# Design review: a minibinder against a Pseudomonadota ATP-binding protein

The target was an ATP-binding protein from Pseudomonadota, or possibly one domain of it.

Target sequence: MGMSRDTLMKYLTEAFPDAEITLTDLAGDDNHWQAEIVSTAFAGVPRVRQHQMVYDALKGDMGGVLHALALKTRAP

Starting binder, 84 residues: SNHHLTPQERRTMKDLWRLVRKRLKEVGDPKLIEILDQYKPGPSNVDEVLDLFEVIAELAAKVPGLEPIAARFFKAMMEITDQQ

The predicted pose of the binder on its target:
Amino acid sequence: MGMSRDTLMKYLTEAFPDAEITLTDLAGDDNHWQAEIVSTAFAGVPRVRQHQMVYDALKGDMGGVLHALALKTRAP
Amino acid sequence: SNHHLTPQERRTMKDLWRLVRKRLKEVGDPKLIEILDQYKPGPSNVDEVLDLFEVIAELAAKVPGLEPIAARFFKAMMEITDQQ
Repeated sequence: MGMSRDTLMKYLTEAFPDAEITLTDLAGDDNHWQAEIVSTAFAGVPRVRQHQMVYDALKGDMGGVLHALALKTRAP
Repeated sequence: SNHHLTPQERRTMKDLWRLVRKRLKEVGDPKLIEILDQYKPGPSNVDEVLDLFEVIAELAAKVPGLEPIAARFFKAMMEITDQQ
């Protein structure tokens, strides 16, 4: 069971309201997502912590639904 | 930033790296194995775990049978990045 683009976008936008977000469904199956996230929240933040912030935002009910989410994160 | 893996995390990552490699070897594409072997015998720190997962997630889209392994890698990676 996967997560739709709209649902994933909603959670990411709620967590990072200033972000420019690009979602790619790598397999066309709602199971394998890549998210490129450009946000001022990442300024001066090490990459591991940036990824932590994203996954923490998604860990609620979503942790059991997401099969794979690859991240590319940066500050503008 | 170069965050360390615990011995248990290293074993988990090594095992998952080996499973991915085994599946890629079955497909027979030496270029994919070369990419994976940059992390031999498994990612050695959290930054490498993140780098390797990015590779694995893209490969899972096109290599039959990688999806379950990628999902296991993802879950282990999330636990690793959740450390305090």

The target site comprised a helical face (R47, V48, H51, Q52, Y55, D56), strand residues (W33, Q34, L69–K72) and loops carrying L26, H32 and L66–A68. The binder met it mainly through helices 3 and 4. All structures and binding effects here were computed, not measured. Each variant was compared with its parent sequence, the best design at that point.

## 1. E54Y

In the E54Y variant, the binder's predicted hold on the target was far weaker. On helix 3, the glutamate had lain against target K72 and formed a salt bridge with it. Tyrosine cannot supply that charge, but the variant could not be placed reliably, so the cause remained uncertain.

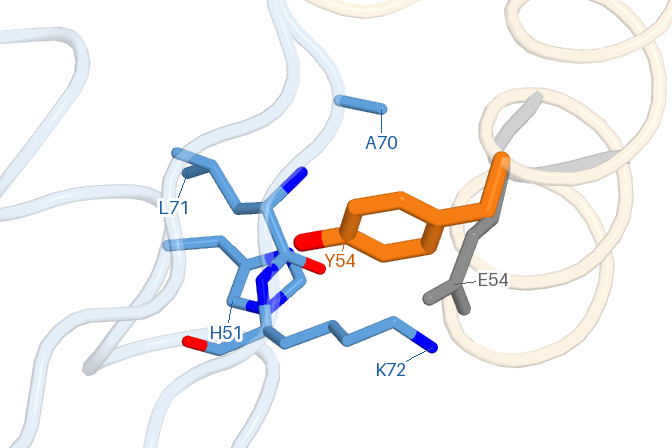
E54Y overlaid on the parent pose near target A70 and K72, with the old side chain gray, the new one orange and target residues blue. The close-ups each come from a single predicted structure, whose polar contacts are dashed; the description keeps to bonds found in a majority of the models.

## 2. F53H

The F53H substitution enhanced predicted affinity and was carried forward. The helix 3 phenylalanine had rested on target A68, L69 and A70, whereas histidine hydrogen-bonded to the backbone of target H67. Binder A57 also settled against target A68 and A70, although binder D47 lost its salt bridge. A ring able to hydrogen-bond probably suited this loop's exposed backbone.

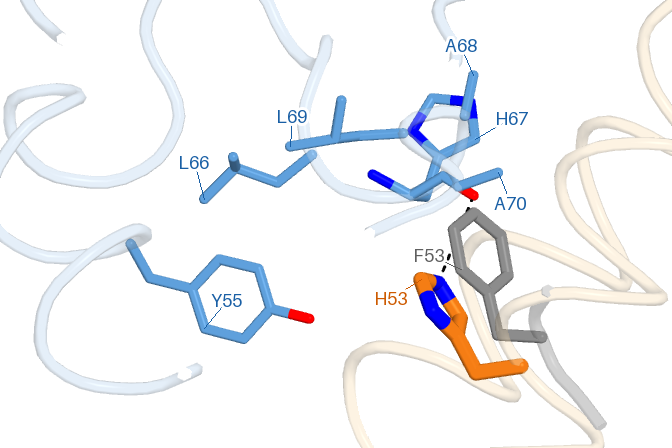
F53H beside target Y55 and L66–A70.

## 3. A57V

I read A57V as a predicted gain for binding, and it joined the parent sequence. Both side chains reached from helix 3 to target A68 and A70, but valine plausibly covered these small nonpolar residues more fully. Binder H53 also gained a hydrogen bond to target Y55, while binder E58 lost one to target Q34.

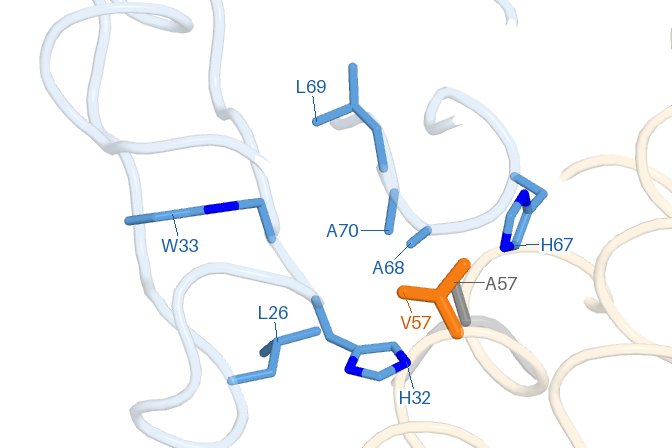
A57V with target H32 and H67–A70.

## 4. G42R and E54Q

Predicted affinity for the G42R/E54Q variant fell sharply. Binder loop position 42 made no lasting target contact in either form. Glutamine at 54 still touched target A70 and K72 but gave up the salt bridge, and binder H53 lost its hydrogen bonds. The missing charge was a plausible cause, though neither mutation was tested alone.

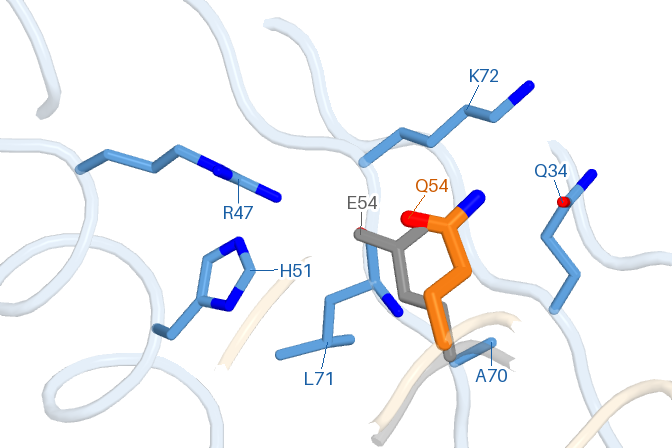
E54Q near target Q34, A70 and K72.

## 5. A60K

With A60K in place, modelled binding was far weaker than for the parent sequence. The helix 3 alanine had only grazed target H32. Lysine pressed against target H32 and A68 and hydrogen-bonded to H67, but binder H53, E67 and A71 each lost a contact with these loops. The long side chain apparently disrupted more than it added.

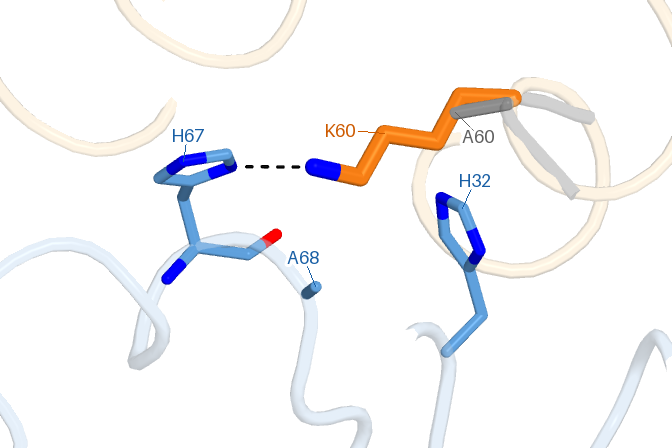
A60K among target H32, H67 and A68.

## 6. N45T and E67D

In the N45T/E67D variant, the computed hold on the target was stronger, and both mutations were kept. Binder loop position 45 had no stable contact before or after. On helix 4, glutamate had hydrogen-bonded to target H32 and H67; the shorter aspartate bonded to and lay against H32 alone. Binder Q84 also reached target V48. A closer fit at H32 may have helped, but the two mutations' effects could not be separated.

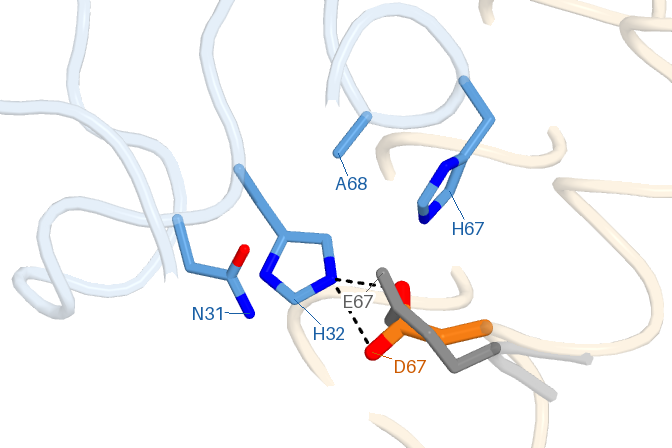
E67D near target N31, H32 and H67.

## 7. D51A and H53Q

Together, D51A and H53Q reduced predicted affinity. Alanine removed a salt bridge between helix 3 and target R47. Glutamine merely brushed target Y55, L66, H67 and L69, without histidine's hydrogen bonds. Either loss could have contributed.

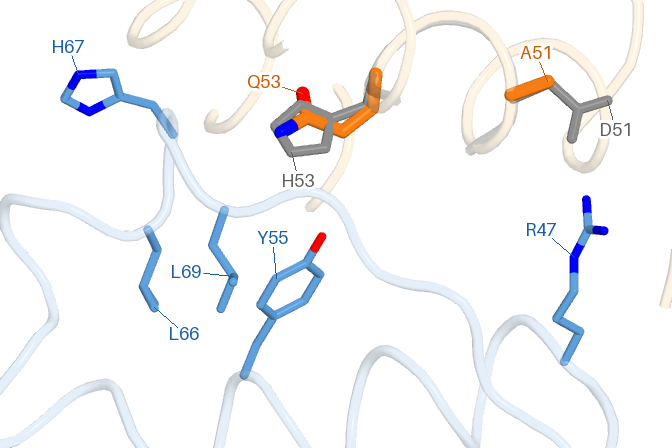
D51A and H53Q with target R47, Y55 and H67.

## 8. H53Y

As I read the prediction, H53Y made little difference to binding, so histidine stayed. Tyrosine leaned on target Y55 instead of hydrogen-bonding to it, and bonded to the target backbone from L66 to L69. Either polar ring appeared to serve, and the wider bonding brought no clear benefit.

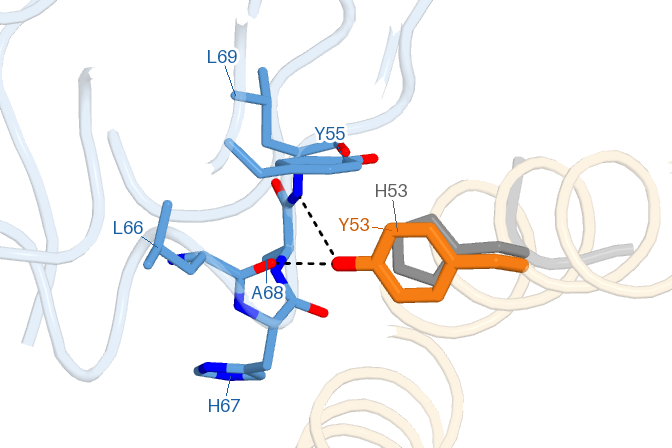
H53Y beside target Y55 and L66–L69.

## 9. T81M

Predicted affinity for the T81M variant stayed about the same, and threonine was retained. On helix 4, methionine preserved the packing against target V48 and Q52 and the backbone hydrogen bond to Q52, while extending to target H51. The extra nonpolar reach seemed to add little.

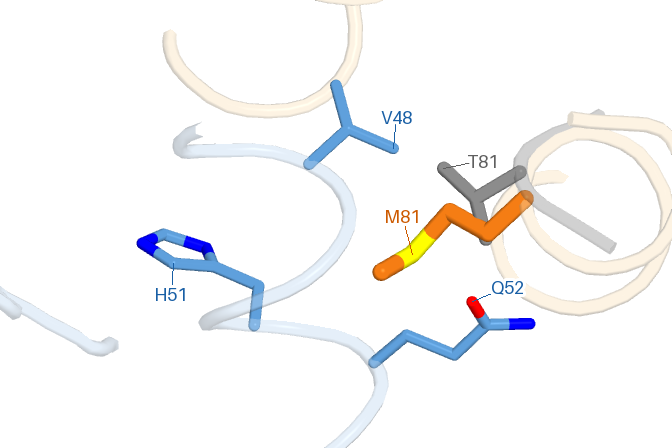
T81M with target V48, H51 and Q52.

## 10. D51K

With D51K in place, computed binding was weaker than for the parent sequence. Lysine still touched target R47, but set a positive charge beside it where aspartate had formed a salt bridge. Lost attraction, perhaps compounded by repulsion, was the likely cause.

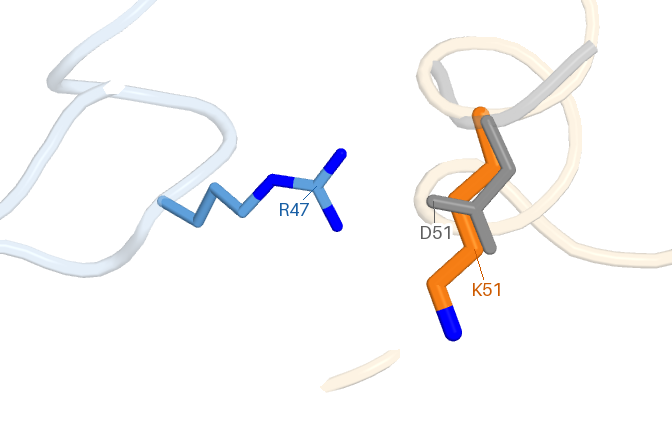
D51K next to target R47.

## 11. A60L

In the A60L variant, the binder's predicted grip was weaker. Leucine turned alanine's glancing contact into packing against target H32 and A68. However, binder D67 shifted from target H32 to H67, and binder H53 lost its bond to target Y55. As with lysine, added bulk seemed to unsettle neighbouring contacts, here without any charge.

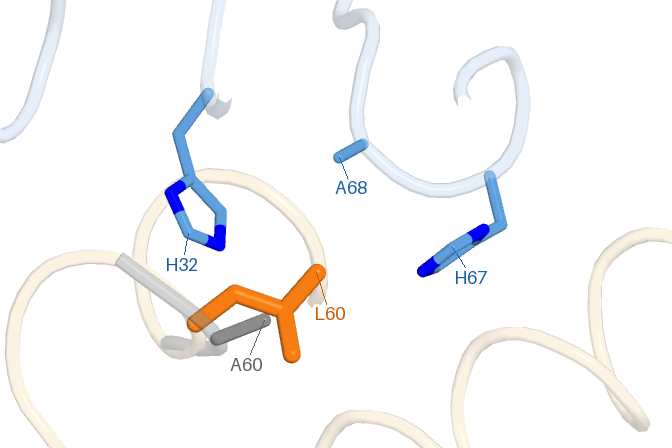
A60L among target H32, H67 and A68.

## 12. V57N

The V57N substitution greatly reduced predicted affinity. Asparagine touched target A68 and A70 just as valine had, but probably paid a penalty for burying its polar amide against their methyl groups. The hydrogen bond from binder H53 to target Y55 also disappeared.

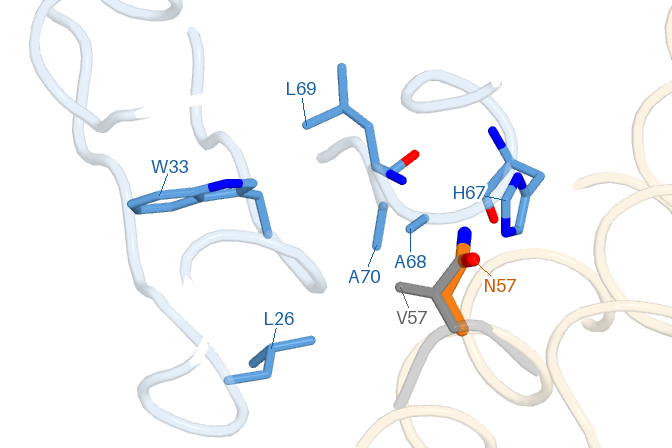
V57N with target W33 and H67–A70.

## 13. D51Q

I count D51Q as a predicted loss for binding. Glutamine made no lasting contact in place of the salt bridge to target R47, and binder D47 lost its backbone hydrogen bond to that arginine. Alongside the alanine and lysine variants, this suggested that position 51 needed negative charge, not merely polarity.

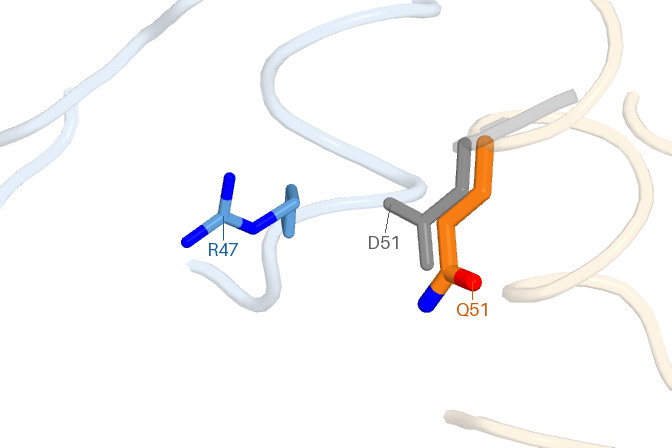
D51Q next to target R47.

## 14. A61S

Predicted affinity for the A61S variant was essentially unchanged, and alanine remained. Both residues sat on helix 3 against target L26 and H32, where an added hydroxyl appeared to be tolerated without contributing.

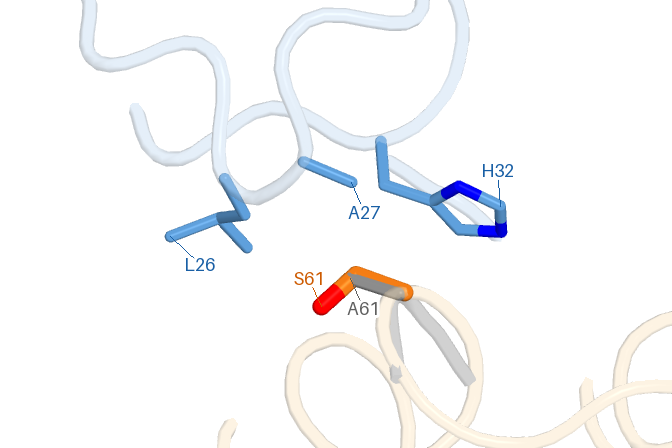
A61S near target L26, A27 and H32.

## 15. D47Y and E54W

With D47Y and E54W in place, modelled binding roughly matched that of the parent sequence, and neither was adopted. Both helix 3 positions lost their salt bridges. Tyrosine kept the backbone hydrogen bond to target R47 and lay against R47 and V48, while tryptophan spread across target Q34, A70, L71 and K72. Broader packing may have offset the lost charges, which E54Y and the variant carrying E54Q had apparently not achieved. Each mutation's share remained unresolved.

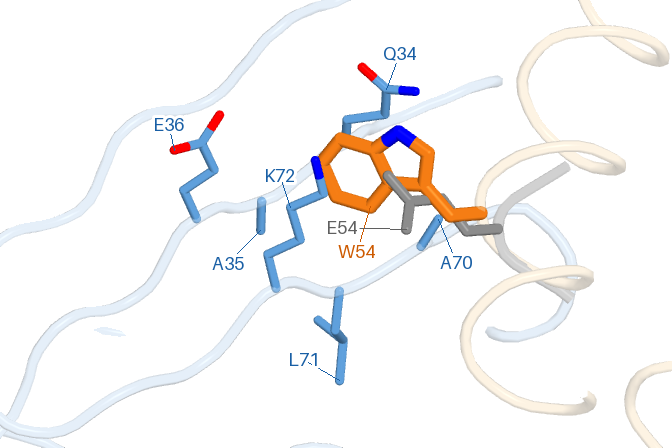
E54W with target Q34 and A70–K72.

## 16. D47E

The D47E substitution was about neutral for predicted affinity, so aspartate stayed. The longer glutamate maintained the salt bridge to target R47 without the backbone hydrogen bond, suggesting that this bond was dispensable here.

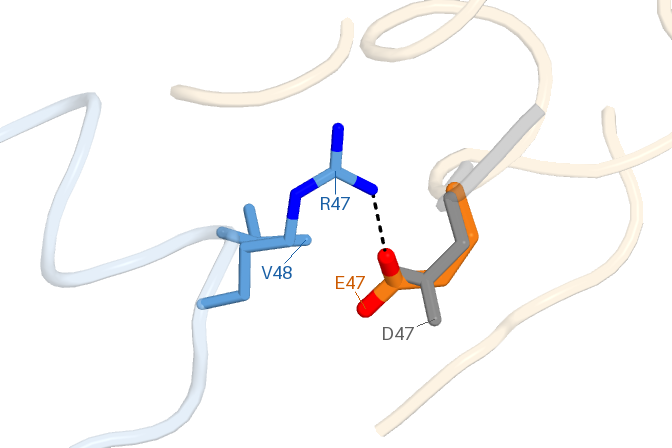
D47E beside target R47 and V48.

## The resulting design

The best design was variant 6, which carried N45T, F53H, A57V and E67D. It was predicted to bind far better than the starting sequence, with a confidently modelled interface.

Final binder: SNHHLTPQERRTMKDLWRLVRKRLKEVGDPKLIEILDQYKPGPSTVDEVLDLHEVIVELAAKVPGLDPIAARFFKAMMEITDQQ

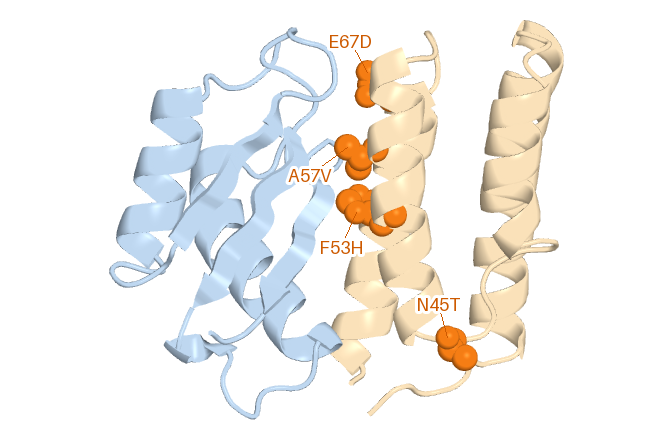
The whole final complex, with the target pale blue, the binder pale orange and side chains that differ from the start as orange spheres.

## What this target wants from a binder

On binder helix 3, the predictions favored a hydrogen-bonding ring, histidine or tyrosine, at position 53 facing target Y55 and the H67 backbone. They preferred a compact hydrophobe, valine, at 57 over target A68 and A70, and an acid at 51 opposite target R47. Glutamate at 54, paired with target K72, was the best-supported choice, although tryptophan kept pace when accompanied by D47Y.

On helix 4, aspartate at 67 near target H32 was favored, but was tested only alongside N45T. Binder F74, M77 and M78 covered target Y55, while L50 on helix 3 met target R47, V48 and H51. These hydrophobes were never varied, so their importance was inferred from contacts alone. Binder positions 47, 61 and 81 tolerated the replacements tried.

The predictions disfavored a neutral or positive residue at 51, a polar amide at 57, loss of the charge at 54 without compensating packing, and bulky side chains at 60, where new contacts came at the expense of neighbouring hydrogen bonds.